The target was a lipid/polyisoprenoid-binding YceI-like domain-containing protein from Bdellovibrionota. Its binding site combined helices, strands and loops, with nonpolar side chains lying alongside charged ones.

Target sequence: MRYLLTMLFILPLTSHACLELQKDSVKVQWTGYKTAAKLGVSGVFTDVKHDGKTKAETIDDLINGASLTMNLSTPSSGDASRDANLKNKFFKLIGNQATAKVTKIAKGLARVDVKMGKKTVEVALSPDLKDDVLTLTGTLDMFDFAIDSAFASISKTCRALHEGKTWNDVALKITANVTPCKAQ

The starting binder was a 70-residue helical minibinder: SVSAGDIMIVFYLIIHLDDAQELIKAAAAAEAAATNGEENAEYERRIRRYKRQYRQLARQLQRQLRRMQQ

A model of the two together, with the target as the first chain:
Amino acid sequence: MRYLLTMLFILPLTSHACLELQKDSVKVQWTGYKTAAKLGVSGVFTDVKHDGKTKAETIDDLINGASLTMNLSTPSSGDASRDANLKNKFFKLIGNQATAKVTKIAKGLARVDVKMGKKTVEVALSPDLKDDVLTLTGTLDMFDFAIDSAFASISKTCRALHEGKTWNDVALKITANVTPCKAQ
Amino acid sequence: SVSAGDIMIVFYLIIHLDDAQELIKAAAAAEAAATNGEENAEYERRIRRYKRQYRQLARQLQRQLRRMQQ
């Protein structure tokens, strides 16, 4: 007596991913550049309010439509004199607050509207999730904003300091902890 | 009215004013460490140049801030 065992292939259906953003972990970093060697000068803001989804299946769904409100009143750049100048002469001019809103995601880039005072500028940020840290990175270019004789004169003075070279970009980096969702 | 360019010019000026101060401090330290008169004279020339550029940037920042307050 022989009997055949029919082998039934059952492919496991993998569960969907679930990602959770830790709202208290959001930081925003800016980097300005100086010298012919493009030496960076950076500051960080940690008083950042997140408005948006805290849980989603994908990074794109997690960040699309999200907004950040940044308190700029306590700059921290590693130099007290620079922090005082930024606080009293720059961030105060824009109301000690900036907002960033993700308006669209396409081709692996987040389109982000950054509001400073009454003016809004668009930047492209590249999202990357590694080791439970979500990082969005990109740059602003000064030539996108200022085209007048005052800036030409300022740029000439800065080139005289830096052996004929200046840098017009400001790097932006947003970080947050993003971990797998807890069960239930 | 204040433009996004006006705002970014102030940021740019503050960063480069800070850099000019760092250049002055570094050149002064190098002058104090120099062991011959030719090196000392070179660092004195650099310090004078950096101080001139610092003063120009400071005036440019002050003019920019006045324009933005009108």

All structures were computed, and every verdict on binding is a prediction drawn from them, with nothing measured. Each candidate was built on, and compared with, the best design so far, called the working design.

## Candidate 1: H16E

The predicted affinity of H16E came out behind the working design's. Binder H16 had touched target K34 and C158 and hydrogen-bonded to H162. The variant could not be placed reliably, so perhaps glutamate could not replace the ring's fit.

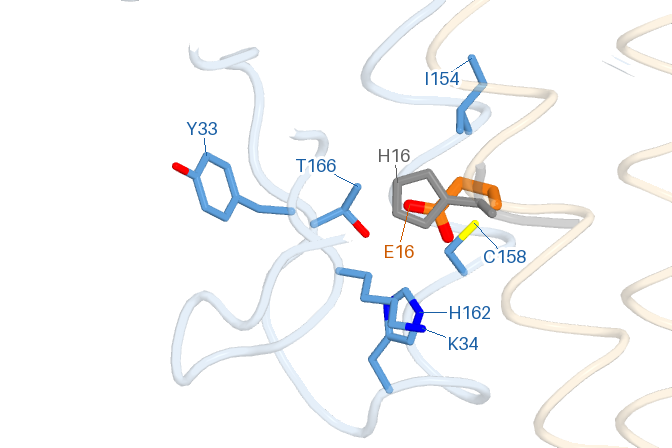
H16E near target K34, C158 and H162, with the old side chain gray, the new one orange and target residues blue. Each close-up shows one of several predicted models, with close polar atoms joined by dashes; a bond that most other predictions lack is treated as absent in the text.

## Candidate 2: L57Y

L57Y hurt predicted binding. The leucine, on the binder's second helix, had rested against target T157. No dependable model of the complex emerged, and tyrosine may have been too bulky here.

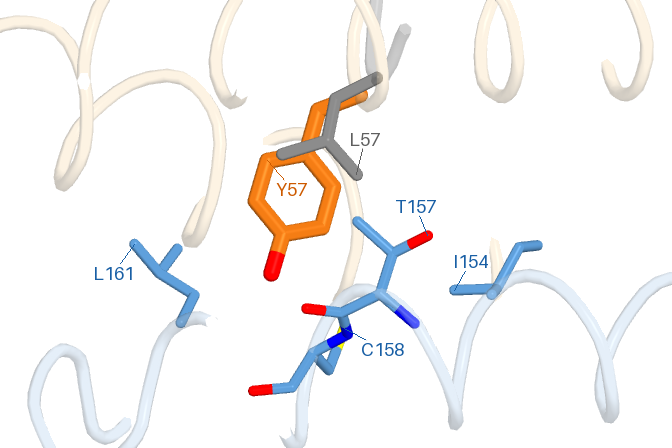
L57Y near target I154, T157 and L161.

## Candidate 3: Y12R, D19K, Q60M

Together, Y12R, D19K and Q60M destabilized the modelled complex, leaving its arrangement uncertain. Arginine replaced a ring lying against target M142, F151 and I154, lysine reversed a charge paired with target K34, and methionine gave up a hydrogen bond to target S153. Any of these could have been responsible.

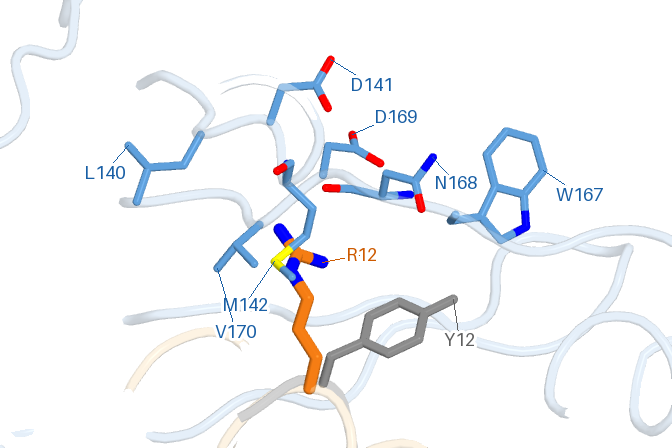
Y12R, laid onto the earlier design's pose, near target L140, M142 and W167.

## Candidate 4: Q60W

Q60W made the predicted interaction weaker. The glutamine had hydrogen-bonded to target S153 and touched I154. A large ring plausibly suited this partly polar spot less well, though the variant's placement was too doubtful to tell.

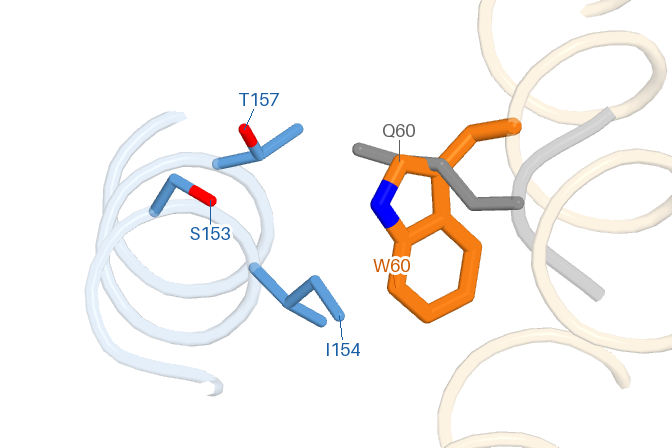
Q60W near target S153, I154 and T157.

## Candidate 5: Q21R

Q21R yielded a tighter predicted binder. On the binder's first helix, glutamine had only grazed target S81, whereas the longer, positive arginine formed a salt bridge with target D79. That pairing probably explained the gain, and Q21R entered the working design.

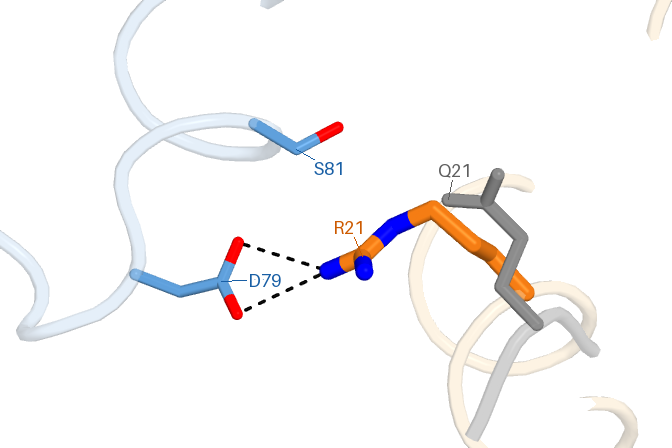
Q21R near target D79 and S81.

## Candidate 6: H16L

Computed binding of H16L was weaker than the working design's. Leucine kept the contact with target C158 but could not hydrogen-bond to H162. With glutamate also disfavored, the position seemed to prefer histidine's combination of shape and polarity.

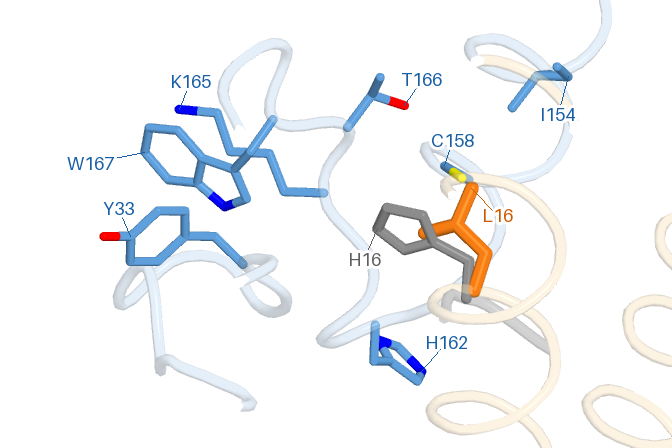
H16L near target C158, H162 and T166.

## Candidate 7: A4I

The predicted affinity of A4I came out about even. Isoleucine settled against target K119 and F145, which alanine had scarcely reached, but contacts elsewhere were lost, including binder I7's with target K119. The edit was set aside.

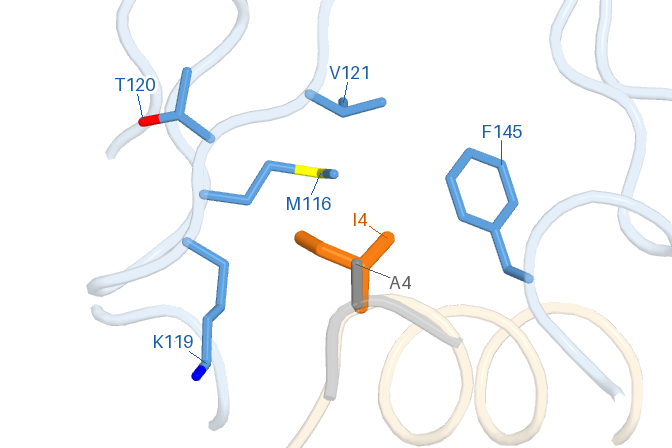
A4I near target K119, V121 and F145.

## Candidate 8: Y12Q

Y12Q hurt predicted binding. Tyrosine had contacted target M142, F151, I154 and C158 and hydrogen-bonded to T166, while glutamine retained only M142. A polar amide was probably a poor filling for this largely hydrophobic pocket.

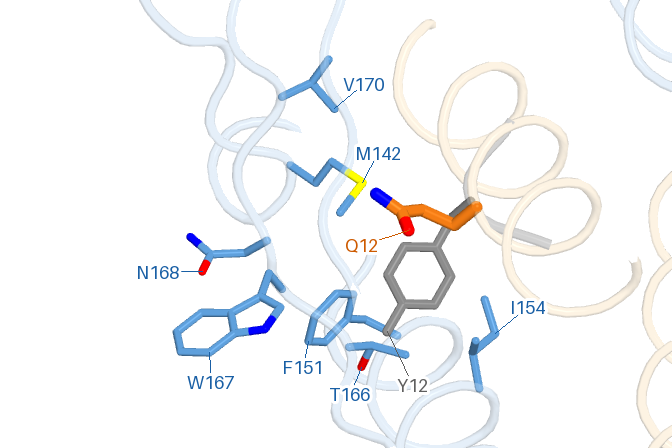
Y12Q near target M142, F151 and I154.

## Candidate 9: V2T

V2T left the stability of the modelled complex essentially unchanged and was not adopted. This residue, in the binder's opening loop, hydrogen-bonded to target K119 through its backbone, which threonine did as readily as valine.

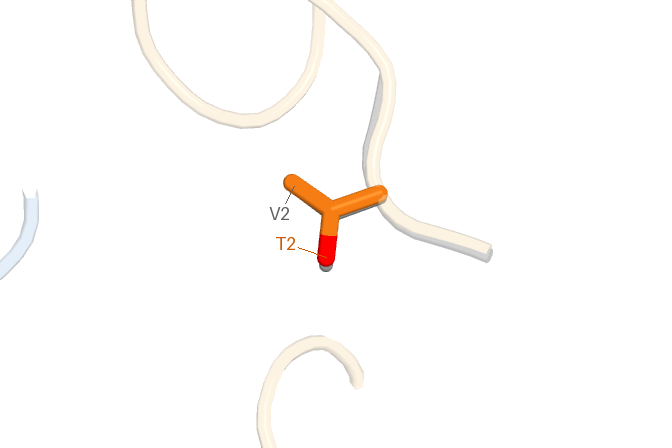
V2T, with no target residue close enough to be drawn.

## Candidate 10: V2T, A4I, Y12L

Combining V2T, A4I and Y12L made the predicted interaction stronger, and all three were carried forward. Binder T2 only brushed target K119, while binder I4 lay against target K119 and F145. Leucine gave up tyrosine's contacts with target C158 and T166 but, unlike glutamine, kept F151 and I154 along with M142.

The first two edits had each been neutral, which hinted that a compact hydrophobe at position 12 mattered. However, Y12L was never tried alone, so the gain belonged to the combination.

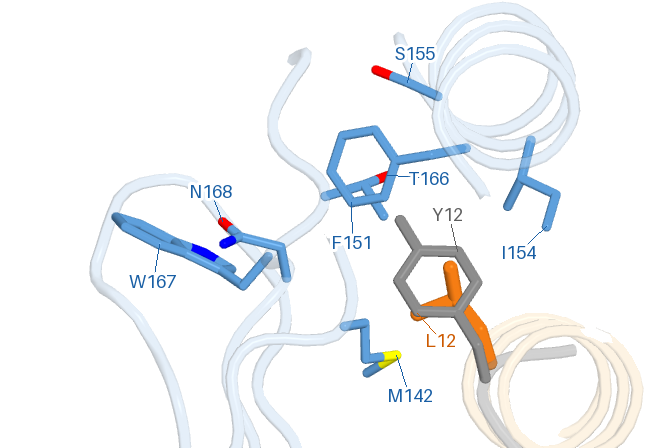
Y12L near target M142, F151 and I154.

## Candidate 11: D19W

D19W yielded a much looser predicted binder. Tryptophan reached target T35, L39 and L161, even hydrogen-bonding to L161's backbone, but forfeited aspartate's salt bridge with target K34 and hydrogen bond to H162. The added surface apparently could not make up for those polar interactions.

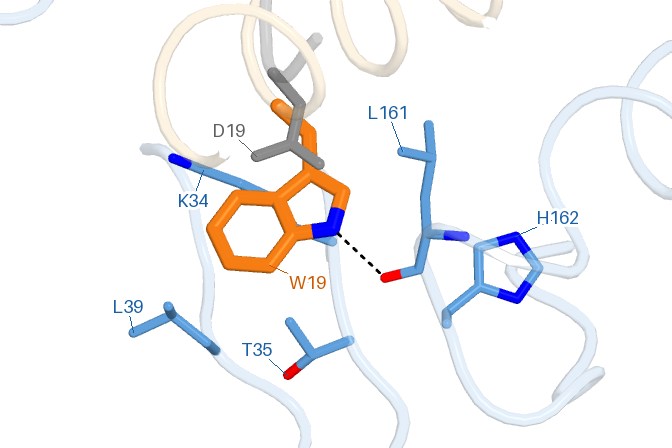
D19W near target K34, T35, L39 and L161.

## Candidate 12: I15D, R49K, L57Y

With I15D, R49K and L57Y, computed binding was far weaker than the working design's, and no trustworthy placement was found. Aspartate put a charge where isoleucine had met target W30 and V41, a likely cost. Binder R49 had only skimmed target A160, and L57Y, beside target T157, had already been unfavorable alone. The blame could not be divided.

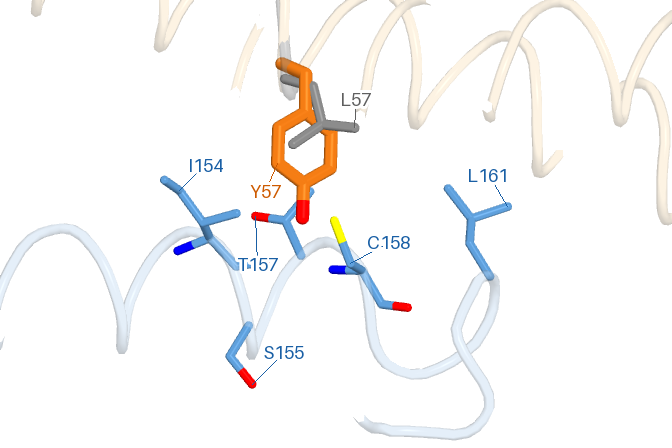
L57Y, laid onto the earlier design's pose, near target T157, C158 and L161.

## Candidate 13: R21Q

The predicted affinity of the reversion R21Q came out behind. Glutamine preserved a hydrogen bond to target S81 but lost the salt bridge with D79, supporting the inference that arginine's charge was what counted.

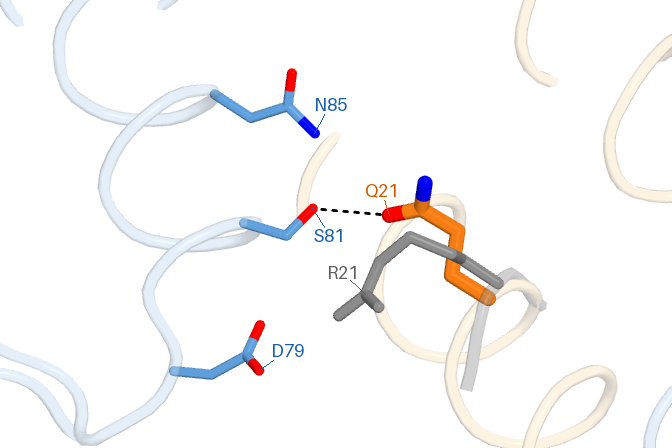
R21Q near target D79, S81 and N85.

## Candidate 14: S3A, M8I, E22N

S3A, M8I and E22N together hurt predicted binding. Position 3 stayed only marginally in touch with target K119. Branched isoleucine kept target M142 but traded F90 for F145, and asparagine lost glutamate's salt bridges with target K34 and R82. Either of the last two edits could explain the decline.

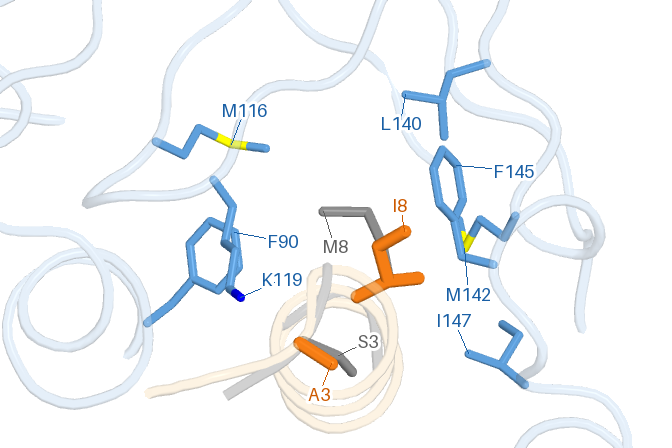
M8I and S3A near target F90, K119, M142 and F145.

## Candidate 15: T2Q, I14M, D18E

T2Q, I14M and D18E greatly destabilized the modelled complex. Binder T2 had been peripheral, but I14 had nestled against target N85, L86 and K89, and D18 had formed a salt bridge with target R82. Longer side chains may have upset that fit, but without a credible model the cause stayed open.

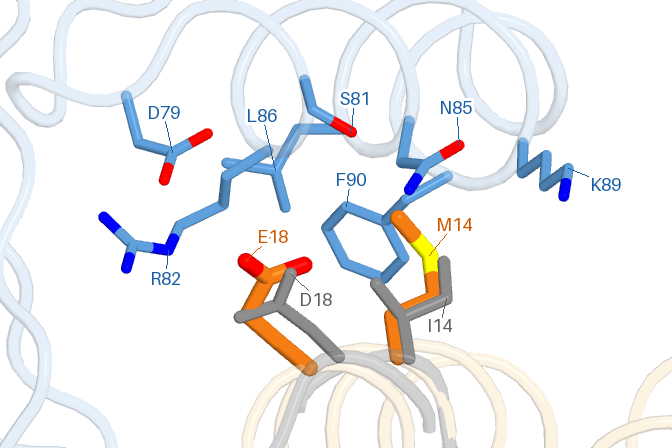
I14M and D18E near target R82, N85, L86 and K89.

## Candidate 16: I4Y

I4Y made the predicted interaction weaker. Tyrosine added target M116, T120 and V121 to isoleucine's K119 and F145. Meanwhile binder M8, F11 and I15 lost contact with target F90, G32 and V41, respectively, suggesting that the ring nudged the first helix out of place.

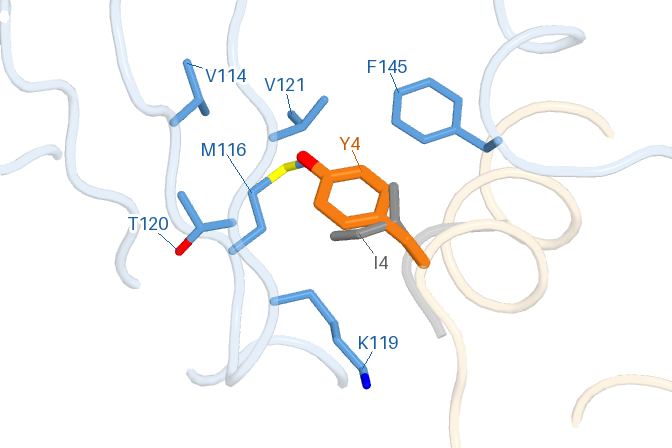
I4Y near target M116, K119, V121 and F145.

## Candidate 17: Q53V

Q53V yielded a much tighter predicted binder and joined the working design. Valine kept glutamine's contacts with target A160 and L161 and added T157, while binder R49 gained a hydrogen bond to the backbone of target A160. A small nonpolar side chain probably let the second helix sit more snugly on this surface.

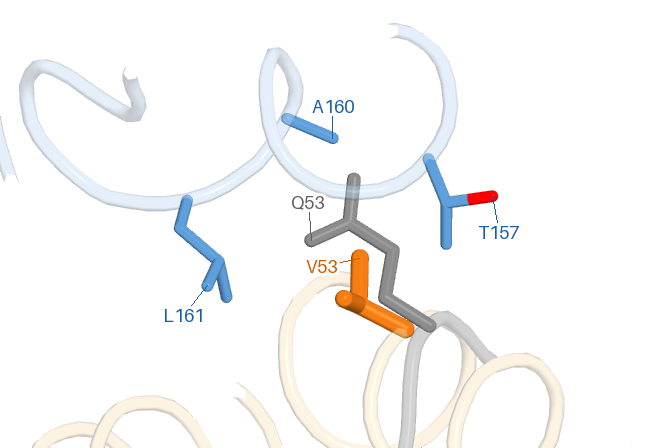
Q53V near target T157, A160 and L161.

## Candidate 18: M8W, V10Y, L12A

With M8W, V10Y and L12A, computed binding was far weaker than the working design's, and the binder's position was unresolved. Large rings replaced side chains touching target M142, F90 and L93, while alanine shortened the one facing target F151 and I154. Crowding, a cavity or both may have been responsible.

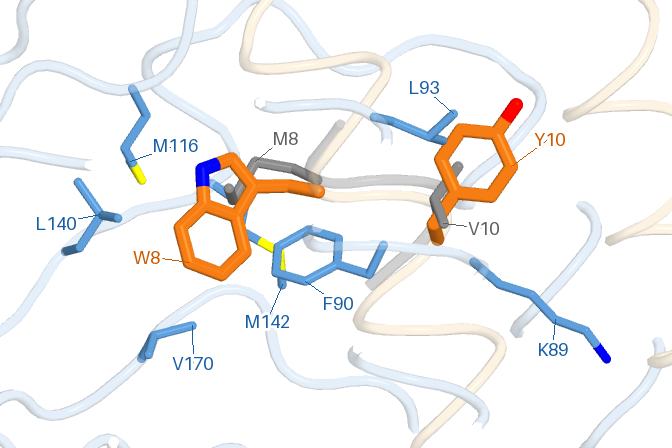
M8W and V10Y near target F90, L93 and M142.

## The resulting design

The best design overall was candidate 17, carrying V2T, A4I, Y12L, Q21R and Q53V. It was predicted to bind far better than the start, with a confidently modelled interface.

Its sequence was: STSIGDIMIVFLLIIHLDDARELIKAAAAAEAAATNGEENAEYERRIRRYKRVYRQLARQLQRQLRRMQQ

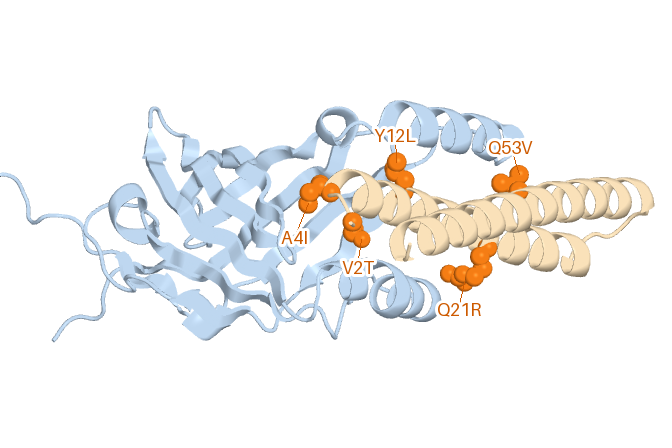
The whole final complex, with the target pale blue, the binder pale orange and side chains that differ from the start as orange spheres.

The predictions favored a hydrophobic face on the binder's first helix. Positions 7 to 15 covered target W30, V41, F90, L93, M142, F151 and I154, with leucine at 12 in the best combination. The untested binder F11 sat at the center of this face.

Further along, they favored specific polar partners: histidine at 16 near target C158 and T166, aspartate at 19 for target K34, and arginine at 21 for target D79. Binder D18 paired with target R82, though it was never changed alone. On the second helix, they favored valine at 53 against target T157, A160 and L161, with leucine at 57 and glutamine at 60.

They disfavored polar side chains in the pocket around binder position 12, loss of the salt bridges at 19 and 21, and large aromatic replacements at 4, 19, 57 or 60. Touching more of the target did not by itself improve predicted binding.